# Fitting a nanobody to Streptomyces SsgA

The starting design is a nanobody that sits across helices and loops of its target, an SsgA family sporulation and cell division regulator from Streptomyces.

Target: MRSLSLTIHTIPEPKIRVPLKAEFHYAVADPLTVLVELRASPSDVVSWVISRDLLFDGTTEPSGLGDVRLWPSGSGTRRVMYMKLEAHGTSCLLEMDPEPLEKWLLETFALVHPGTELCDVDWHAVTAGLMSD

Starting nanobody: QVQLVESGGGLVRTGGSLRLSCAASGSISNLDLVKWYRQAPGLQREWIATIRSEGRVVYASSVEGRFTGSRENEETVYLYLNNLEPEDTAVYYCEVYLYDSRESYWGQGTQVTVSS

Structure prediction before any mutation:
């Protein structure tokens, strides 16, 4: 498992930025996704499972599916990435530096190459199991 | 030593088309992650497309619908430039990131000039 820890910001209102700790976890056993833990306090953690592809695309262009939206903003040293997460009628806007995340995601591409995430799945065994139900 | 070669640039009239290629040379055997950039004189280098090893392509909004990226094979990718406008005039570069070595390489660039 490979992990990244960042201090990021939640933006509850315009002009207000509140720091929180984000941890990103990638495991070869779950090659399509990243576990994102958002820590508001030592005991208060919210977890999201987000597509590795969505996160990577969001570092350079608007990306998203369903309850997760990502988009870059700004340029040069002022470049940021926004992440909007929606659940049960509420939403959270996060602001982070895309560069450490992009670099970390590229490291995960060495562990499991994009496009090969399901190559080790035995599709015959999976198919047989489904049909024998 | 040159490890990555762009080609296919040239002079074309507004509305014309070109096909750019990015090809491995030297010790590079695979084009894992390919990004296309362009740079007009006096401007910052602009990202325009990313072509992933599995063939997925993501475009900048400035070129979406007009440019098409494709992977010919592990050693060659193309960028098709359609409906070209004078503001597309730039030197076009490909950058390759290799997943296993975690190294990037840049080509020398190919000039695209669009006349009105």
């Amino acid at each position: 498992m490979r992990s990244l820890s960042l201090t990021i910001h939640t933006i509850p209102e315009p002009k207000i930025r509140v720091p929180l700790k984000a941890e990103f976890h990638y495991a070869v056993a779950d090659p399509l996704t990243v576990l994102v833990e958002l820590r508001a306090s030592p005991s208060d953690v919210v977890s999201w499972v987000i597509s590795r592809d969505l996160l990577f695309d969001g570092t350079t262009e608007p990306s998203g599916l369903g309850d997760v939206r990502l988009w870059p903003s700004g340029s040069g040293t002022r470049r940021v990435m926004y992440m909007k997460l929606e659940a049960h009628g509420t939403s959270c806007l996060l602001e982070m530096d895309p560069e450490p995340l992009e670099k970390w995601l590229l490291e995960t591409f060495a562990l499991v190459h994009p496009g090969t995430e399901l190559c080790d799945v035995d599709w015959h065994a999976v198919t047989a199991g489904l049909m024998s139900d | 030593q040159v490890q990555l070669v762009e080609s296919g640039g040239g002079l074309v009239r507004t509305g014309g088309s070109l096909r750019l290629s990015c090809a491995a040379s030297g010790s590079i055997s695979n084009l894992d992650l390919v990004k296309w950039y362009r740079q007009a004189p006096g401007l910052q280098r602009e990202w325009i497309a990313t072509i992933r090893s599995e063939g997925r392509v993501v475009y900048a909004s400035s070129v979406e619908g007009r440019f098409t990226g494709s992977r010919e094979n592990e050693e060659t990718v193309y960028l098709y430039l359609n409906n070209l406008e004078p503001e597309d005039t730039a030197v076009y570069y490909c950058e390759v990131y290799l997943y296993d070595s975690r190294e990037s390489y840049w080509g020398q660039g190919t000039q695209v000039t669009v006349s009105s």

Numbering is sequential along each chain, rather than by an antibody scheme. The binder's CDR1 meets target Phe56 and Glu102, CDR2 forms salt bridges with target Asp53 and Asp57, and CDR3 lies against target Leu106, Phe109, His113 and Pro114.

All structures and binding effects here are computed, and experiments might disagree. Replacements are always in the binder, and each design is compared with the parent, the best design so far.

## The charged side chains of CDR2 and CDR3

Problem: Is there a binding penalty from Arg56 to His with Arg102 to Leu?

Solution: Yes, a penalty is predicted, and no reliable pose emerges. Losing Arg56's salt bridges to target Asp53 and Asp57 may outweigh any relief from removing the positive charge near target Arg2.

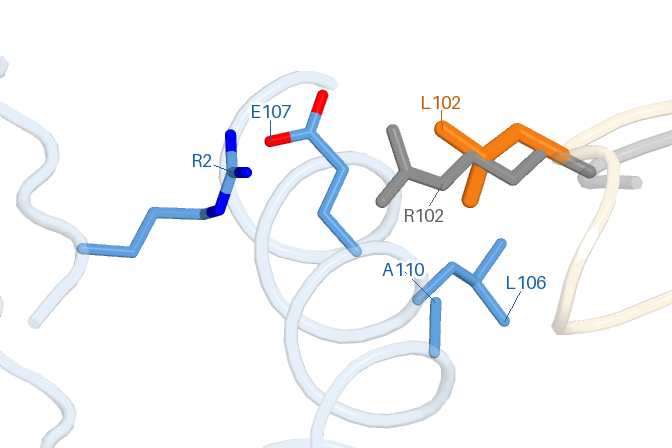
Arg102 to Leu near target Arg2, Leu106 and Glu107, with the old side chain gray, the new one orange and target residues blue. Only one of the repeated predictions is pictured each time, with dashes for its possible hydrogen bonds; the text follows the consensus of the predictions, so the two can differ.

Problem: Up, down or flat: binding after Asp100 to Ser?

Solution: Sharply down, in the prediction. Asp100 hydrogen-bonds to target His113, while the serine design finds no dependable placement. Shorter, uncharged serine is probably a poor substitute for the carboxylate.

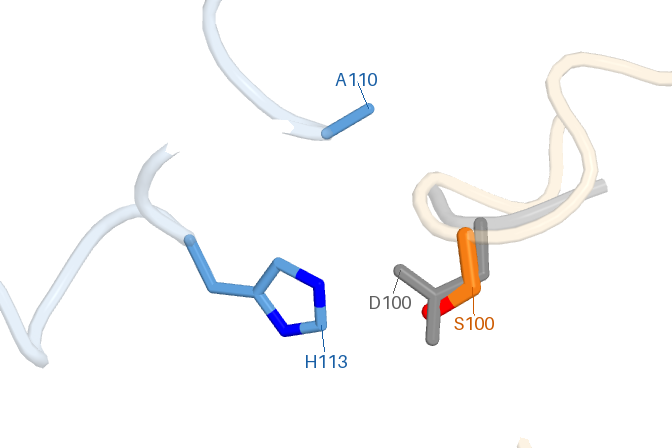
Asp100 to Ser beside target Ala110 and His113.

Problem: Does Asp32 to Asn with Arg102 to Ala gain or lose affinity?

Solution: It gains predicted affinity and becomes the parent. Position 32 makes no lasting contact either way. Alanine removes the like charge near target Arg2 and rests on target Leu106 and Glu107, a plausible but unisolated benefit.

The pose also shifts. Binder Lys35 and Gln44 gain contacts with target Thr60 and Ser75, respectively. Binder Glu54 leaves target Pro114, Arg56 loses its bridge to target Asp57, and Val58 loosens from target Glu61.

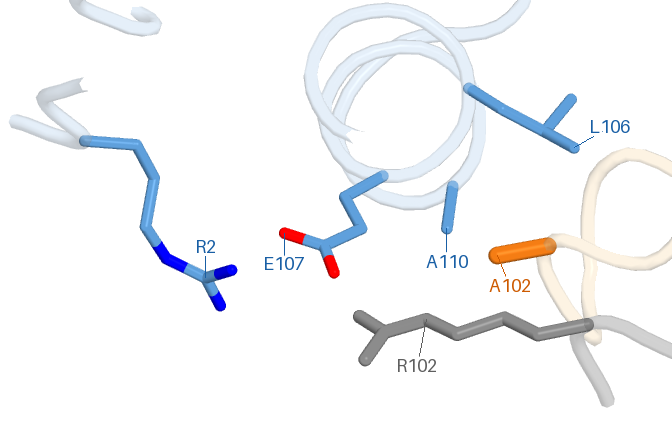
Arg102 to Ala near target Arg2, Leu106 and Glu107.

## The binder's Arg52 and CDR3 tyrosines

Problem: Would a design with Arg52 to Val, Tyr99 to Phe and Asp100 to Ser be preferred over the parent?

Solution: No, the parent is predicted to bind far better, and the pose becomes uncertain. Valine cannot keep Arg52's bridge to target Asp57, and phenylalanine drops the hydroxyl from a ring lying on target Phe109, His113 and Pro114. Ser100 has already fared badly alone.

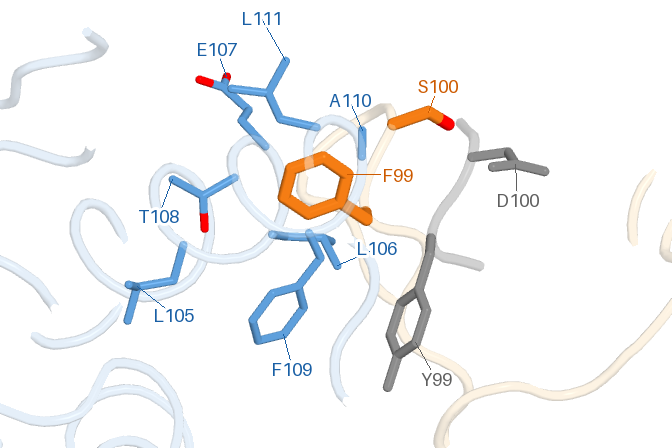
Tyr99 to Phe and Asp100 to Ser, overlaid on the parent's pose near target Phe109 and Ala110.

Problem: Any binding penalty from Arg52 to Tyr with Tyr97 to Glu?

Solution: Yes, a large predicted one, with no trustworthy pose. Tyr97 packs against target Phe56 and Leu106 and hydrogen-bonds to target Glu102, which would likely repel a glutamate. Arg52's bridging charge disappears too.

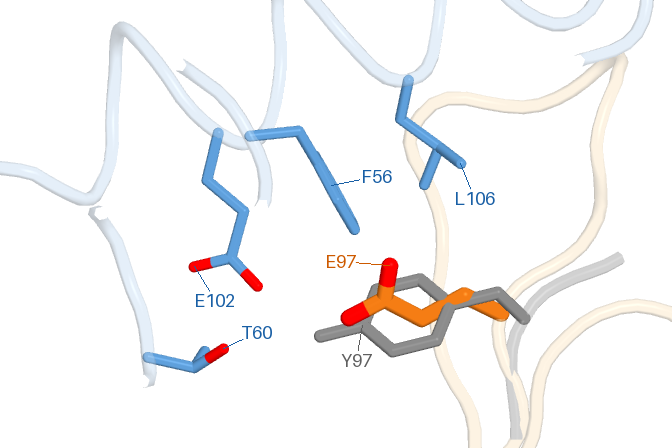
Tyr97 to Glu, overlaid on the parent's pose near target Phe56, Glu102 and Leu106.

Problem: Does binding rise, fall or hold after Leu33 to Arg with Tyr97 to Phe?

Solution: Predicted binding falls steeply, leaving the pose unresolved. Arginine puts charge where leucine covers nonpolar target Phe56, and phenylalanine cannot hydrogen-bond to target Glu102. Either could be responsible.

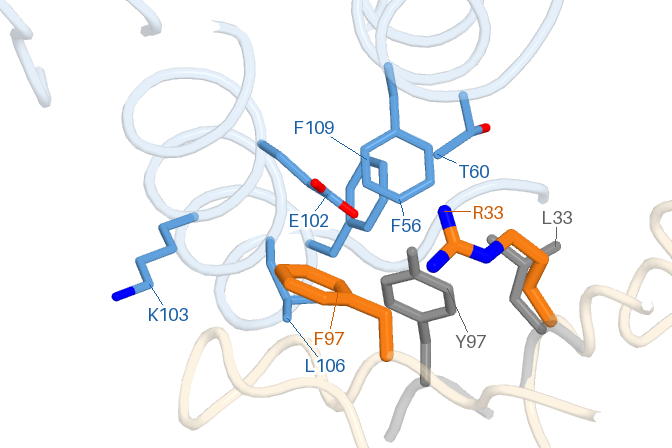
Leu33 to Arg and Tyr97 to Phe, overlaid on the parent's pose near target Phe56 and Glu102.

Problem: Is affinity gained or lost with Tyr99 to Met and Ala102 to Lys?

Solution: Much predicted affinity is lost, along with a clear pose. Methionine lacks the flat ring that meets target Phe109, His113 and Pro114, while lysine may revive the repulsion from target Arg2.

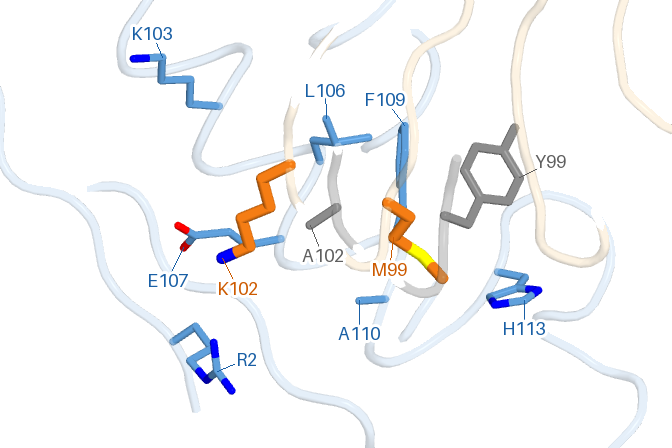
Tyr99 to Met and Ala102 to Lys, overlaid on the parent's pose near target Arg2, Phe109 and His113.

Problem: Would Arg52 to Tyr, Ala102 to Trp and Glu103 to Tyr engage the target better than the parent?

Solution: No, modelled binding is far weaker, with no convincing pose. The bridge to target Asp57 is forfeited, and large rings may crowd target Leu106, which Ala102 touches and Glu103 only grazes.

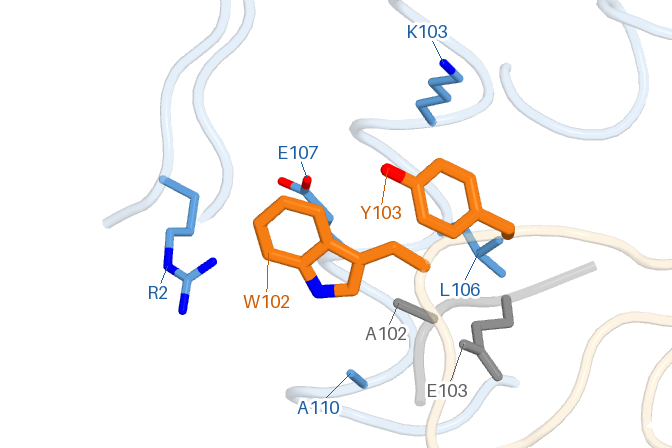
Ala102 to Trp and Glu103 to Tyr, overlaid on the parent's pose near target Leu106 and Glu107.

## Around target Glu61 and Phe56

Problem: Does Val58 to Ser carry a binding penalty?

Solution: None; it brings a predicted bonus and makes a new parent. Valine only brushes target Glu61, whereas serine hydrogen-bonds to it. A small hydroxyl donor seems to suit this acidic loop residue.

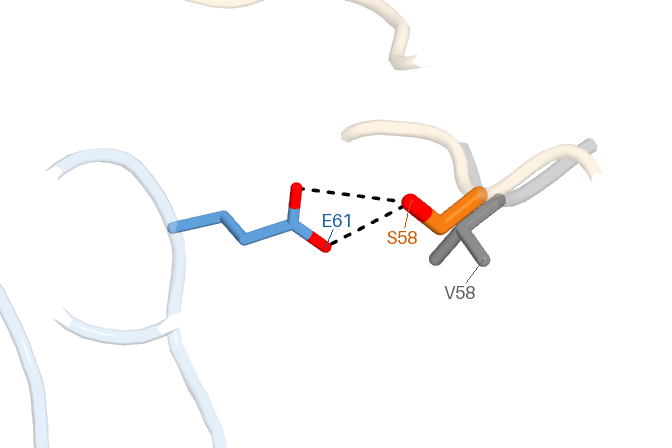
Val58 to Ser beside target Glu61.

Problem: Up, down or flat after Ile28 to Ser, Leu33 to Ile and Glu54 to Asp?

Solution: Predicted binding is up, and all three carry forward. Isoleucine covers target Phe56 as leucine does, and positions 28 and 54 have no stable contact before or after. The contacts leave the gain unexplained.

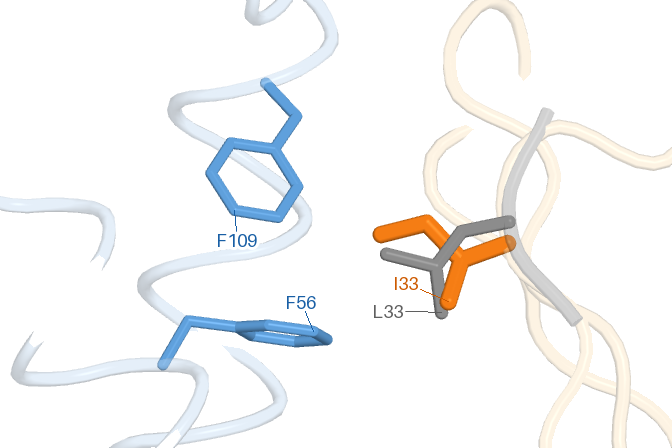
Leu33 to Ile near target Phe56 and Phe109.

Problem: Does the Tyr97 to Trp design gain or lose affinity?

Solution: It loses heavily in predicted affinity. Tryptophan still packs against target Phe56, Glu102 and Leu106, but the hydrogen bond to target Glu102 vanishes, as does binder Lys35's salt bridge to it. Binder Ala102 also leaves target Glu107. Although binder Glu95 no longer sits near target Glu102's like charge, the bigger ring apparently disrupts more than it relieves.

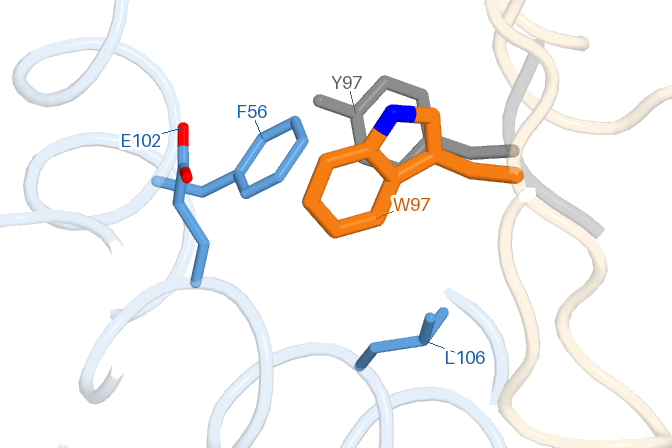
Tyr97 to Trp among target Phe56, Glu102 and Leu106.

Problem: Would Tyr97 to Lys, Tyr99 to Ile and Asp100 to Trp be preferred to the parent?

Solution: No, the parent is expected to bind much better, and this design has no firm pose. Lysine could pair with target Glu102, but both tyrosine rings and Asp100's hydrogen bond to target His113 are sacrificed together.

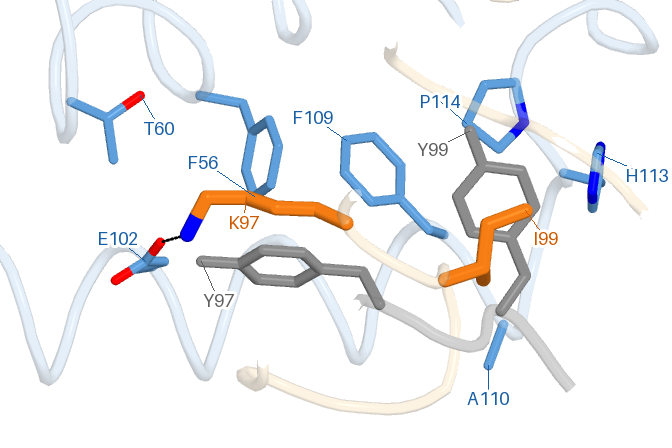
Tyr97 to Lys and Tyr99 to Ile, overlaid with the old side chains near target Phe56, Glu102 and Phe109.

Problem: Any binding penalty from Ser28 to Ile with Ser58 to Val?

Solution: Yes, a severe predicted one, and the pose is in doubt. Position 28 has no steady contact, so losing the hydrogen bond to target Glu61 is the likelier cause. Yet earlier parents dock with both restored residues, so the contacts do not explain the size of the drop.

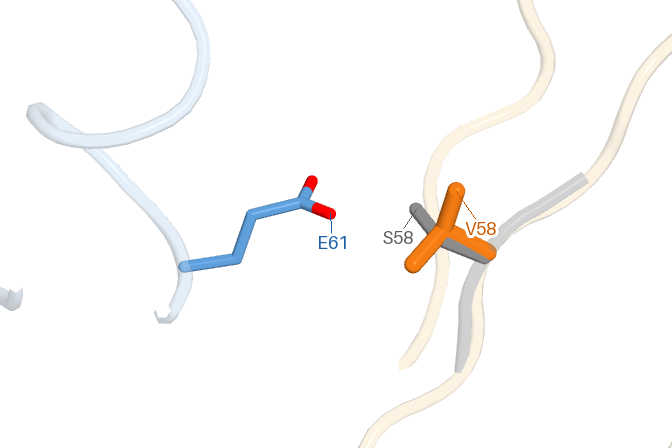
Ser58 to Val, overlaid on the parent's pose beside target Glu61.

## The binder's Tyr99 and the salt bridges

Problem: Which way does binding move after Arg52 to Thr, Tyr99 to Phe and Ala102 to Gln?

Solution: Far down, by prediction, without a credible pose. Arg52 now bridges both target Asp57 and Glu61, which threonine cannot do. Tyr99's lost hydroxyl and added bulk against target Leu106 and Glu107 may contribute.

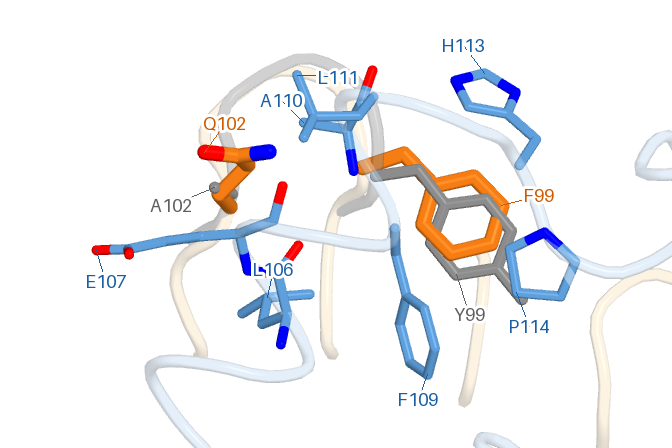
Tyr99 to Phe and Ala102 to Gln, overlaid on the parent's pose near target Leu106, Phe109 and His113.

Problem: Do Lys35 to Ile, Tyr99 to Ser and Ala102 to Asp gain or lose affinity?

Solution: Predicted affinity drops greatly, and no pose is secure. Lys35 packs against target Phe56, hydrogen-bonds to Thr60 and bridges to Glu102; isoleucine could offer only packing. Serine removes Tyr99's ring, and aspartate may repel target Glu107.

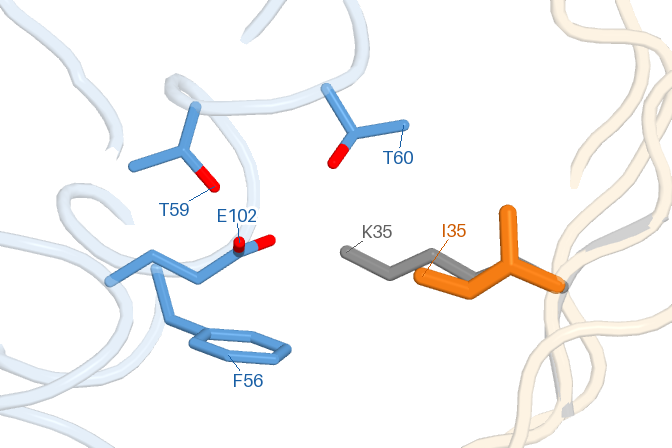
Lys35 to Ile, overlaid on the parent's pose near target Phe56, Thr60 and Glu102.

Problem: Would Lys35 to Leu, Tyr99 to Trp and Asp100 to Met outdo the parent?

Solution: No, computed binding is much poorer and the placement unreliable. Nonpolar side chains give up the polar links to target Thr60, Glu102 and His113, and tryptophan may fit poorly against target Phe109 and Pro114.

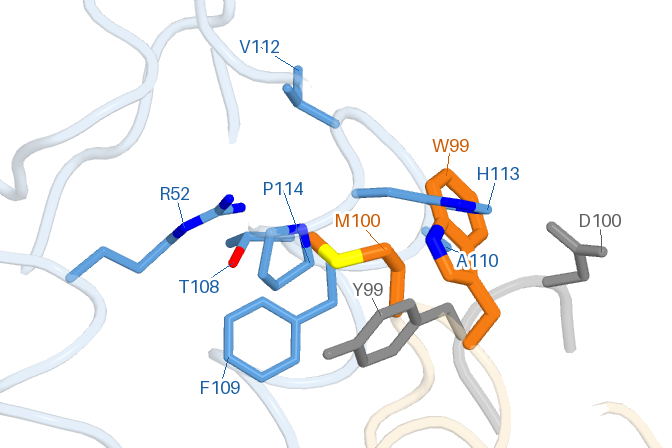
Tyr99 to Trp and Asp100 to Met, overlaid on the parent's pose near target Phe109, His113 and Pro114.

## What the target wants

The best design carries Ile28 to Ser, Asp32 to Asn, Leu33 to Ile, Glu54 to Asp, Val58 to Ser and Arg102 to Ala. It is predicted to bind far better than the start, with a confidently modelled interface.

Best design: QVQLVESGGGLVRTGGSLRLSCAASGSSSNLNIVKWYRQAPGLQREWIATIRSDGRVSYASSVEGRFTGSRENEETVYLYLNNLEPEDTAVYYCEVYLYDSAESYWGQGTQVTVSS

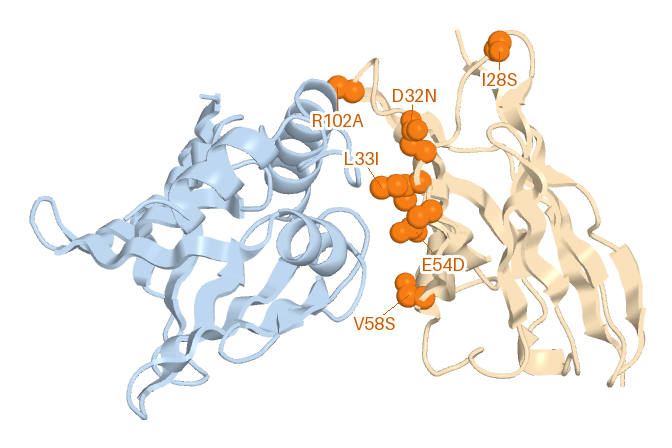
The whole complex, with the target pale blue, the binder pale orange and side chains that differ from the start as orange spheres.

The predictions favor positive charges and hydrogen-bond donors facing the target's acids. Binder Arg52 pairs with target Asp57 and Glu61, Thr50 and Ser58 also bond to Glu61, and Lys35 and Tyr97 share target Glu102. Binder Asp100 supplies a carboxylate for target His113.

For packing, they favor a branched nonpolar residue at binder position 33 over target Phe56, tyrosines at 97 and 99, and small, neutral alanine at 102. Framework Tyr37 and Trp47 rest on target Thr60, and Gln44 bonds to target Ser75.

The predictions argue against serine at binder position 100 and tryptophan at 97, each tested alone. Removing the charge at 35 or 52, replacing Tyr99, or putting bulk or charge back at 102 also looks unwise, though that evidence comes only from combined replacements.